# A nanobody against DNA polymerase III subunit chi

The target was DNA polymerase III subunit chi from Thiopseudomonas alkaliphila.

Target sequence: MRVEFYVLPSQDNADRLRAACRLAVKAWRANWPTIIRCADEAEAETVNQLLWTFRSDCFIPHDLITENPQSPVLIASDHSLPNNQGLLISLHPTPYAEPNHFSRIIEIVNQAPNTLQQCRQNFVHYRKLQLNPQRVEL

Starting nanobody, numbered sequentially along the chain: EVQLVESGGGLVQAGESLRLSCAASGSDSAIKAGGWYRQPPGKQREGVAAIFSDGNTKYAESVKGRFAISKANAKNTVYLQMNSLRPEDTAVYYCKVQIGRTSYWGQGTQVTVSS

Predicted starting complex, target first:
Amino acid sequence: MRVEFYVLPSQDNADRLRAACRLAVKAWRANWPTIIRCADEAEAETVNQLLWTFRSDCFIPHDLITENPQSPVLIASDHSLPNNQGLLISLHPTPYAEPNHFSRIIEIVNQAPNTLQQCRQNFVHYRKLQLNPQRVEL
Amino acid sequence: EVQLVESGGGLVQAGESLRLSCAASGSDSAIKAGGWYRQPPGKQREGVAAIFSDGNTKYAESVKGRFAISKANAKNTVYLQMNSLRPEDTAVYYCKVQIGRTSYWGQGTQVTVSS
């Protein structure tokens, strides 16, 4: 299992959401089951809508986990997540309780002070679980 | 309870046209977003066209200029006009509509384009 922290240069949360959408497209093209885990229901709705609109030439299939849990790209918040051995893209402030449900976890962070603080706490959490988290500057 | 009924698929020859329909029943609310996706044989489902409540449209690059999405708000129906069909357009076509905060998928309609 791989745990990575993708660090964006901006402080704008909209850039985190767009990065999550771009990663979901890449994962979908690679036939990886993908879950985008959002901070709350409002962010999940925003990401759900953004996946419709963020690219003019690609409309990947996606659903809220409550609508169609069989979708190749799922959007969730505080839901229990299936063990699909796929990709977890996290916008959520805390780690998912069962990281072993996934083969790869990507935490998307930026330069906003709150997000950096949450990133440090989450990094320590994964390290204590011996998952050897890595930073990737974007 | 919202239900989607898809129609208009079939077998056609290259260069011909088809019109797909997707009618939503069971809701008083207007379609916030409507779209068509397709799943070619042996491939993943992919987006084809979308239309939004403001009338703006988006298309996959492979279908621009050939396909036109529209909707009839009074009927809560989304249409896909498919012109100049090619064998690579062969797929099961699914509609997806968003009403309020909830999205619904159709059951799919087969489109087969022979050379």

All the structures and binding effects that follow were predicted by computation, and none was measured.

## 1. F52Y

F52Y left the nanobody a weaker predicted binder than the starting design, our initial template. The binder's Phe52, in CDR2, had rested against Trp52 and Thr53 on a target helix. With tyrosine, the complex could not be modelled reliably. The only addition was a hydroxyl, so we might infer that this spot had little room for extra length or polarity.

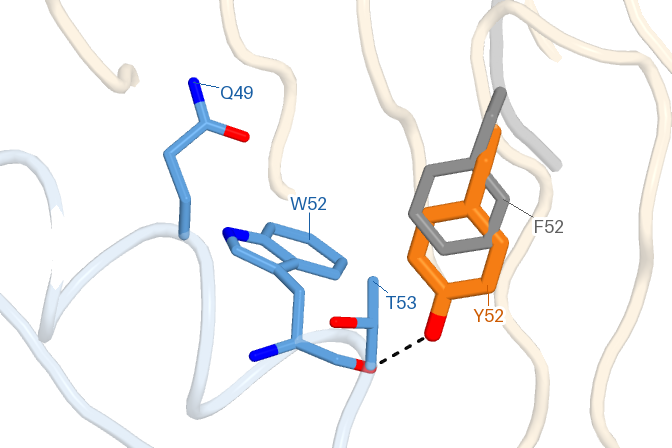
F52Y near target Gln49, Trp52 and Thr53, with the old side chain in gray, the new one in orange and target residues in blue. Dashes in these pictures mark polar contacts in a single prediction; only those that persist from model to model count as bonds in the text.

## 2. K96R

What K96R did to predicted binding was reduce it. In the template, Lys96 of CDR3 lay against the target's Trp52 and hydrogen-bonded to the backbone of its His62. Arginine kept the positive charge, yet gave no dependable pose. Perhaps its broad, flat tip could not fit where lysine's compact amine did.

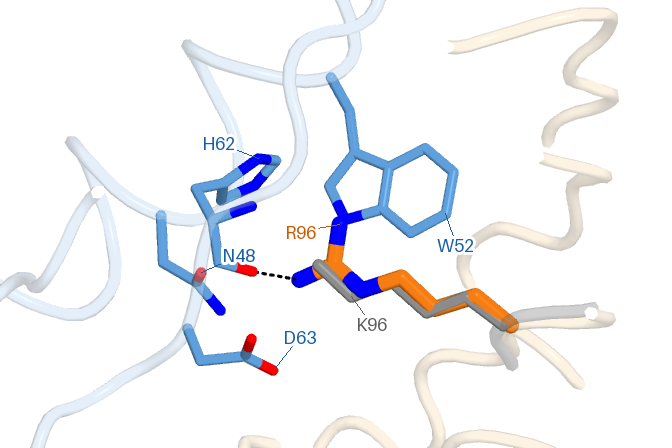
K96R with target Asn48, Trp52, His62 and Asp63.

## 3. Q98Y

Next came Q98Y, which was predicted to bind more loosely than the template. Gln98, also in CDR3, had made a hydrogen bond to the target's Glu45. The variant's placement was uncertain, but a rigid ring would plausibly struggle to replace a flexible amide against this polar stretch of helix.

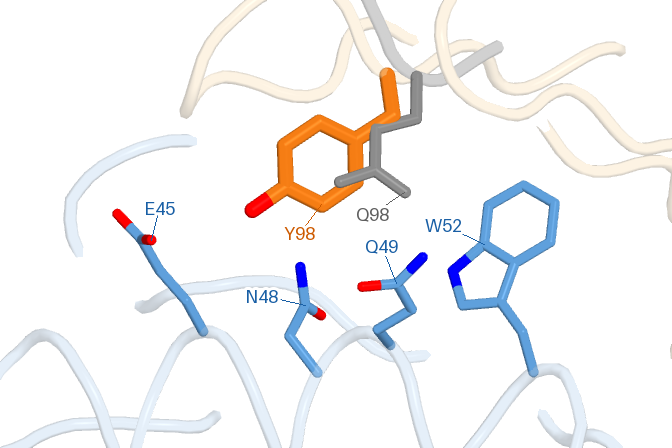
Q98Y with target Glu45, Asn48, Gln49 and Trp52.

## 4. Y59D

As for Y59D, predicted binding was essentially unchanged. The binder's Tyr59, in CDR2, only grazed the target loop at Ser56, Asp57 and Phe59, and aspartate still brushed the first two. Elsewhere, the binder's Gln98 gained a hydrogen bond to target Gln49, with no net benefit. The ring seemed dispensable, but the edit was not kept.

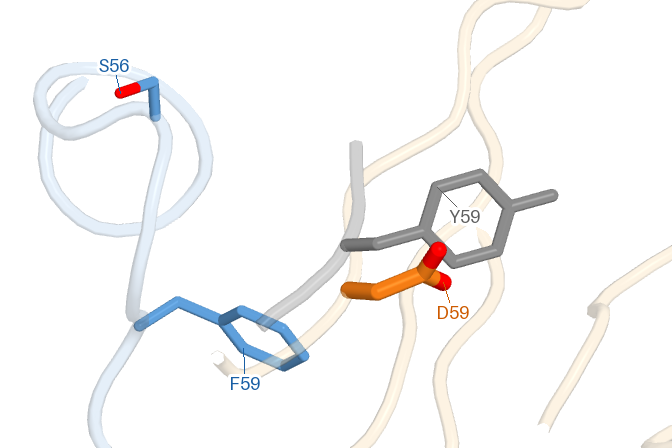
Y59D with target Ser56 and Phe59.

## 5. S103G

S103G made the nanobody a stronger predicted binder, and this variant became the template. Ser103 in CDR3 had hydrogen-bonded to the target's Glu67 through its backbone, so glycine could do the same. Meanwhile, binder Arg45 lost its packing on target Pro61, and binder Gly47 lost its backbone hydrogen bond with target Phe59. These contacts did not explain the gain.

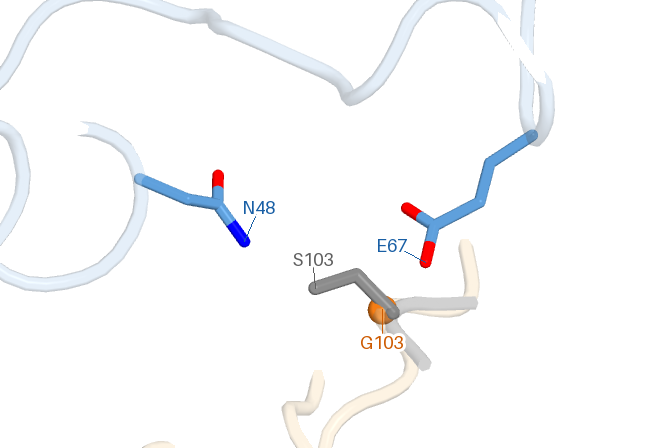
S103G with target Asn48 and Glu67.

## 6. Y59R

The effect of Y59R was to cut predicted binding sharply. The binder's Tyr59 now just skimmed target Asp57, and you might have expected arginine to pair with that acid. Instead, no credible complex emerged. So slight a contact offered no explanation, especially as aspartate had been tolerated here.

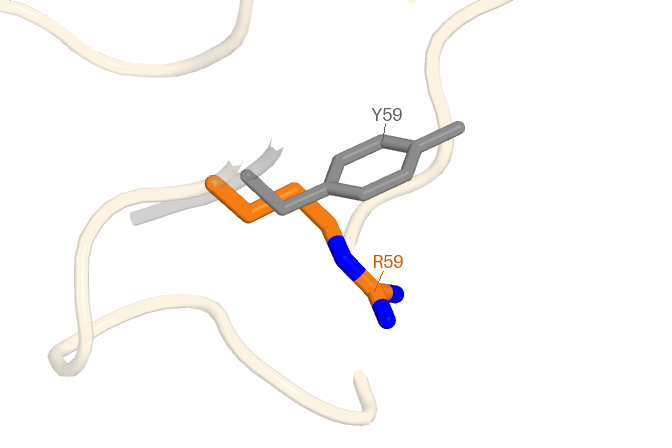
Close-up of Y59R, with no target residue near enough to be drawn.

## 7. G103K

With G103K, the prediction was for far looser binding than the template's. Gly103 had held the backbone hydrogen bond to target Glu67, and with lysine the nanobody found no convincing position. One possible reading was that a long, positively charged side chain did not suit this spot, despite the acid nearby.

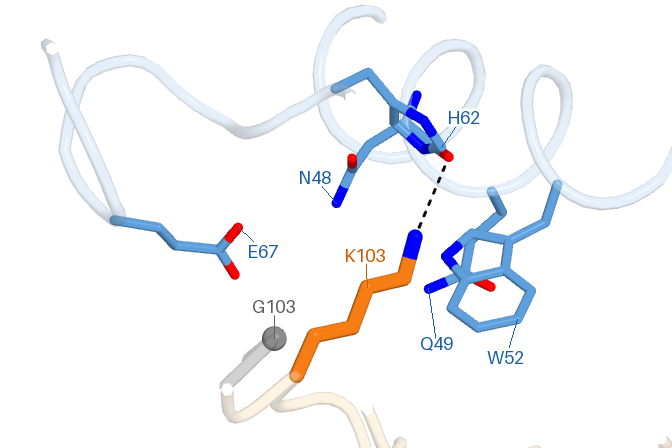
G103K with target Asn48, Gln49, Trp52, His62 and Glu67.

## 8. A33I

In the A33I variant, predicted binding improved. Ala33 in CDR1 already sat against the target's Trp52, and isoleucine met that same ring with a larger nonpolar surface, probably covering it better. The binder's framework Tyr37 also gained packing on target Ile60, while its Lys58 came away from target Thr53. The template now carried A33I/S103G.

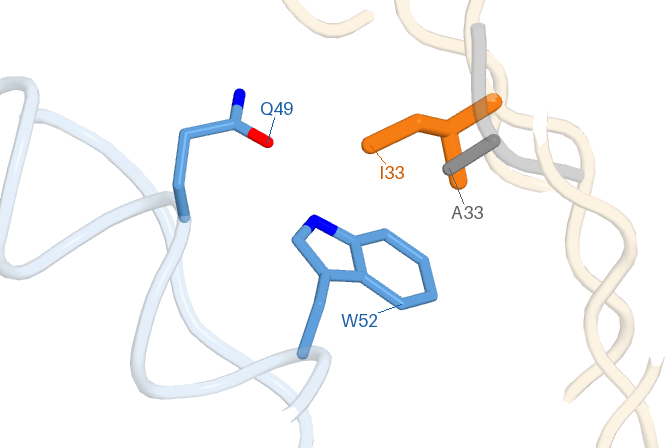
A33I with target Gln49 and Trp52.

## 9. G103Q

G103Q left the nanobody a much stronger predicted binder. Glutamine kept glycine's backbone hydrogen bond to target Glu67 and added a hydrogen bond to target Trp52. Next door, binder Thr102 settled against Glu67, while binder Arg101 stopped packing on target Glu45.

The likely advantage was an uncharged amide with the reach to engage the tryptophan, whose ring nitrogen can donate a hydrogen bond. We carried this edit forward, making the template A33I/S103Q relative to the start.

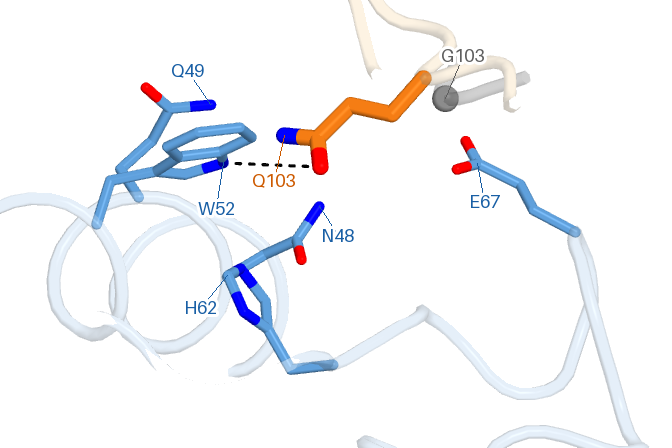
G103Q with target Asn48, Gln49, Trp52, His62 and Glu67.

## 10. F52L

What F52L did to predicted binding was essentially nothing. The binder's Phe52 had touched both Trp52 and Thr53 of the target. Leucine kept only Thr53, and binder Lys58 regained its packing on that threonine. Taken with the tyrosine result, this suggested that a nonpolar side chain of suitable size mattered more than an aromatic ring. The template kept phenylalanine.

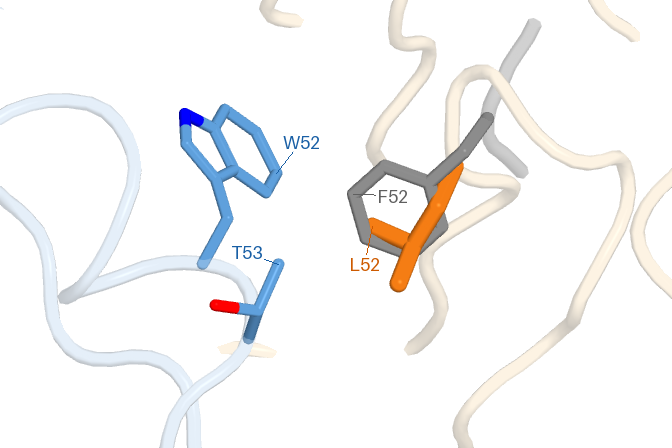
F52L with target Trp52 and Thr53.

## 11. K58T

Then came K58T, predicted to be much looser than the template. Lys58 in CDR2 had leaned on the target's Ser56. Threonine preserved that contact and added packing on target Phe59, while binder Thr102 lost its contact with target Glu67.

That exchange hardly accounted for so large a drop. Lysine's length, or its charge near the loop containing target Asp57, may have mattered, although no salt bridge had been modelled there.

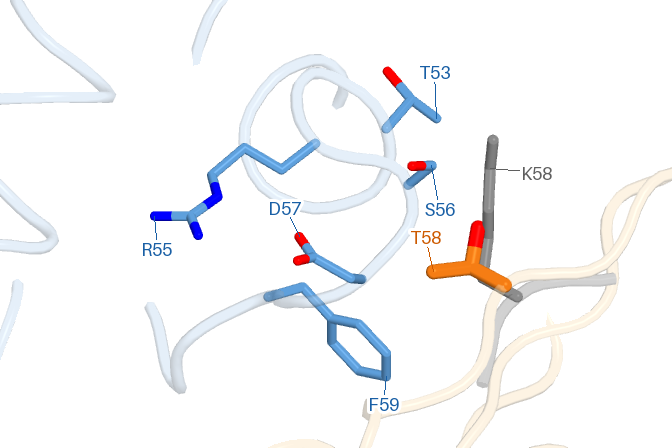
K58T with target Thr53, Arg55, Ser56, Asp57 and Phe59.

## 12. Q103R

For Q103R, predicted binding was severely impaired. Arginine kept the backbone hydrogen bond to target Glu67, packed against that residue, and formed salt bridges with both it and target Glu45. But glutamine's hydrogen bond to target Trp52 was gone. The binder's Tyr37 also lost its packing on target Trp52 and Ile60, and its Thr102 left Glu67.

Apparently the salt bridges could not make up for the disturbance around the tryptophan. Like lysine before it, arginine argued against a long, positive side chain here.

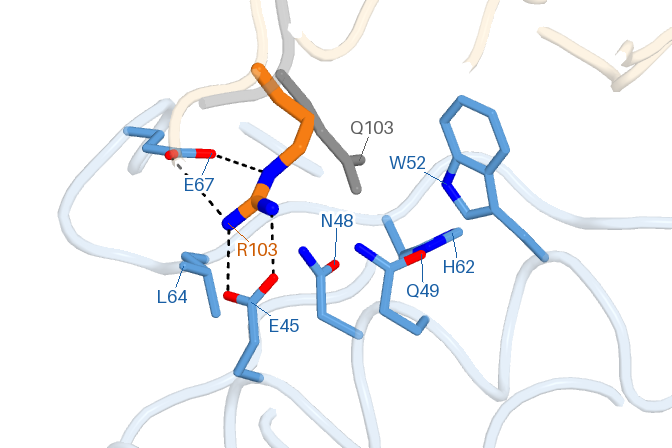
Q103R with target Glu45, Asn48, Gln49, Trp52, His62 and Glu67.

## 13. K96T

K96T left the nanobody a far weaker predicted binder, with no trustworthy pose. In this template, Lys96 packed on target Trp52, hydrogen-bonded to the His62 backbone and also formed a salt bridge with Asp63. Short, neutral threonine presumably could not span those partners. Since arginine had also lost ground, the site seemed to need lysine's shape as well as its charge.

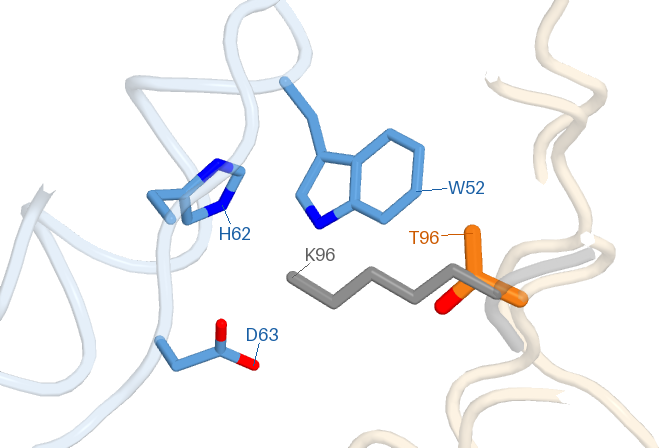
K96T laid onto the template's pose, with target Trp52, His62 and Asp63.

## 14. G35H

What G35H did was greatly reduce predicted binding. Gly35 in CDR1 made only glancing contact with the target's Trp52, and with histidine the complex could not be placed with any certainty. A light contact need not mean spare room: glycine's lack of a side chain may have provided the very space that the tryptophan occupied.

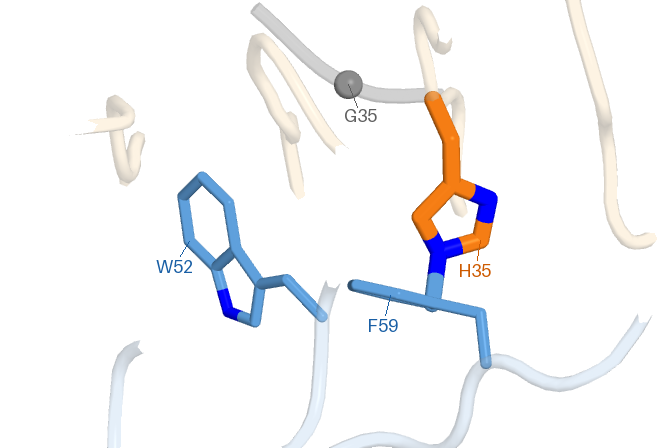
G35H with target Trp52 and Phe59.

## 15. F52Y

F52Y, now made on the A33I/S103Q template, was predicted to bind far more loosely than that template. The binder's Phe52 still rested on target Trp52 and Thr53, and tyrosine again produced no reliable complex. With leucine tolerated here, the hydroxyl remained the likeliest cause.

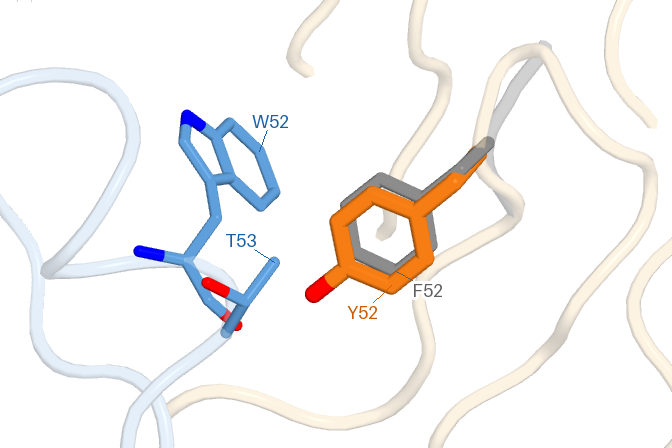
F52Y laid onto the template's pose, with target Trp52 and Thr53.

## 16. Y59H

With Y59H, predicted binding stayed about the same, and the template was retained. Histidine, like the binder's original tyrosine, merely brushed target Ser56 and Asp57. This peripheral position appeared to contribute little, which left the large penalty for arginine unexplained.

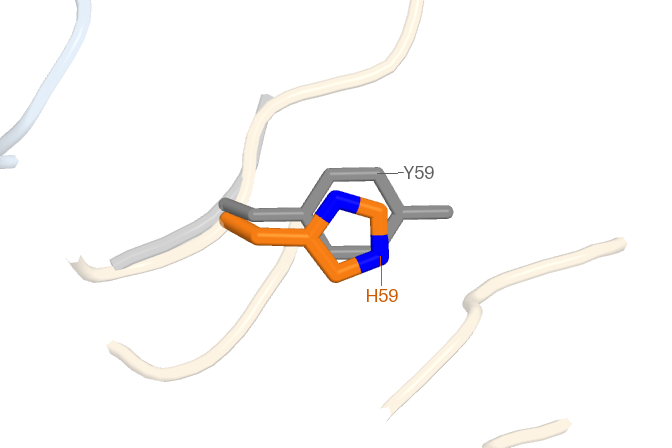
Close-up of Y59H, with no target residue within drawing range.

## 17. Q98Y

Q98Y, repeated on the current template, left the nanobody a much weaker predicted binder. By now the binder's Gln98 was hydrogen-bonded to target Gln49 instead of Glu45, and tyrosine once more gave no dependable pose. Both attempts suggested that a slim, flexible polar side chain suited this helix better than a bulky ring.

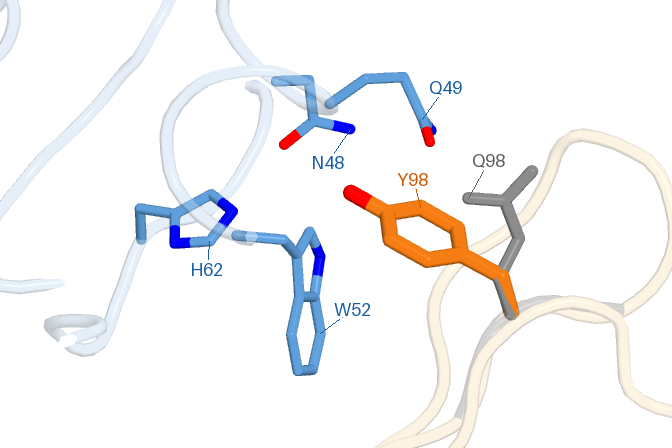
Q98Y laid onto the template's pose, with target Asn48, Gln49, Trp52 and His62.

## What this target wants from a binder

The best design overall was A33I/S103Q, with a confidently modelled interface and far better predicted binding than the start.

Final sequence: EVQLVESGGGLVQAGESLRLSCAASGSDSAIKIGGWYRQPPGKQREGVAAIFSDGNTKYAESVKGRFAISKANAKNTVYLQMNSLRPEDTAVYYCKVQIGRTQYWGQGTQVTVSS

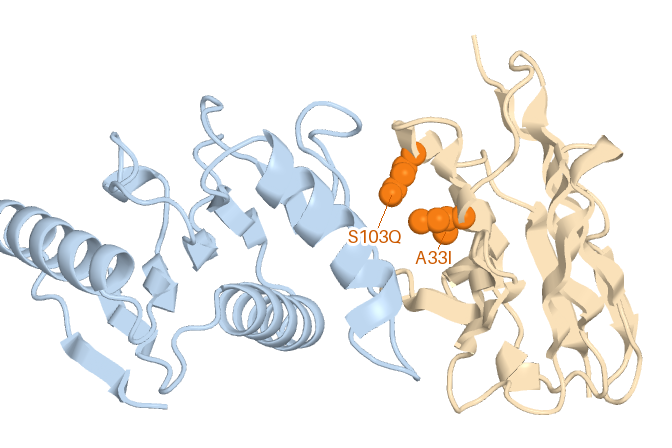
The whole final complex, with the target in pale blue, the binder in pale orange and the side chains that differ from the start as orange spheres.

The modelled interface centered on the target's Trp52, surrounded by the binder's Ile33, Tyr37, Ala50, Phe52, Lys96 and Gln103. Framework residues extended it: binder Tyr37 lay along target Phe59 to Pro61, Gly47 again bonded to the Phe59 backbone, Gln44 engaged Trp28 and Asn31, and Trp105 met Pro61 and Asp63. Those framework positions were never varied, so their preferences remained untested.

Around the tryptophan, the predictions favored nonpolar side chains on the binder, with isoleucine at 33 and phenylalanine or leucine at 52, and glycine left at 35. They favored neutral glutamines at 103 and 98, hydrogen-bonding to target Trp52 and Gln49 respectively. They also favored keeping lysine at 96, where it reached target His62 and Asp63, and at 58, beside target Ser56. Binder position 59 accepted tyrosine, aspartate or histidine.

The predictions argued against tyrosine at 52 or 98, histidine at 35, threonine at 58 or 96, arginine at 59 or 96, and lysine or arginine at 103. Above all, they favored a close fit around the target's Trp52 over added charge aimed at its nearby acids.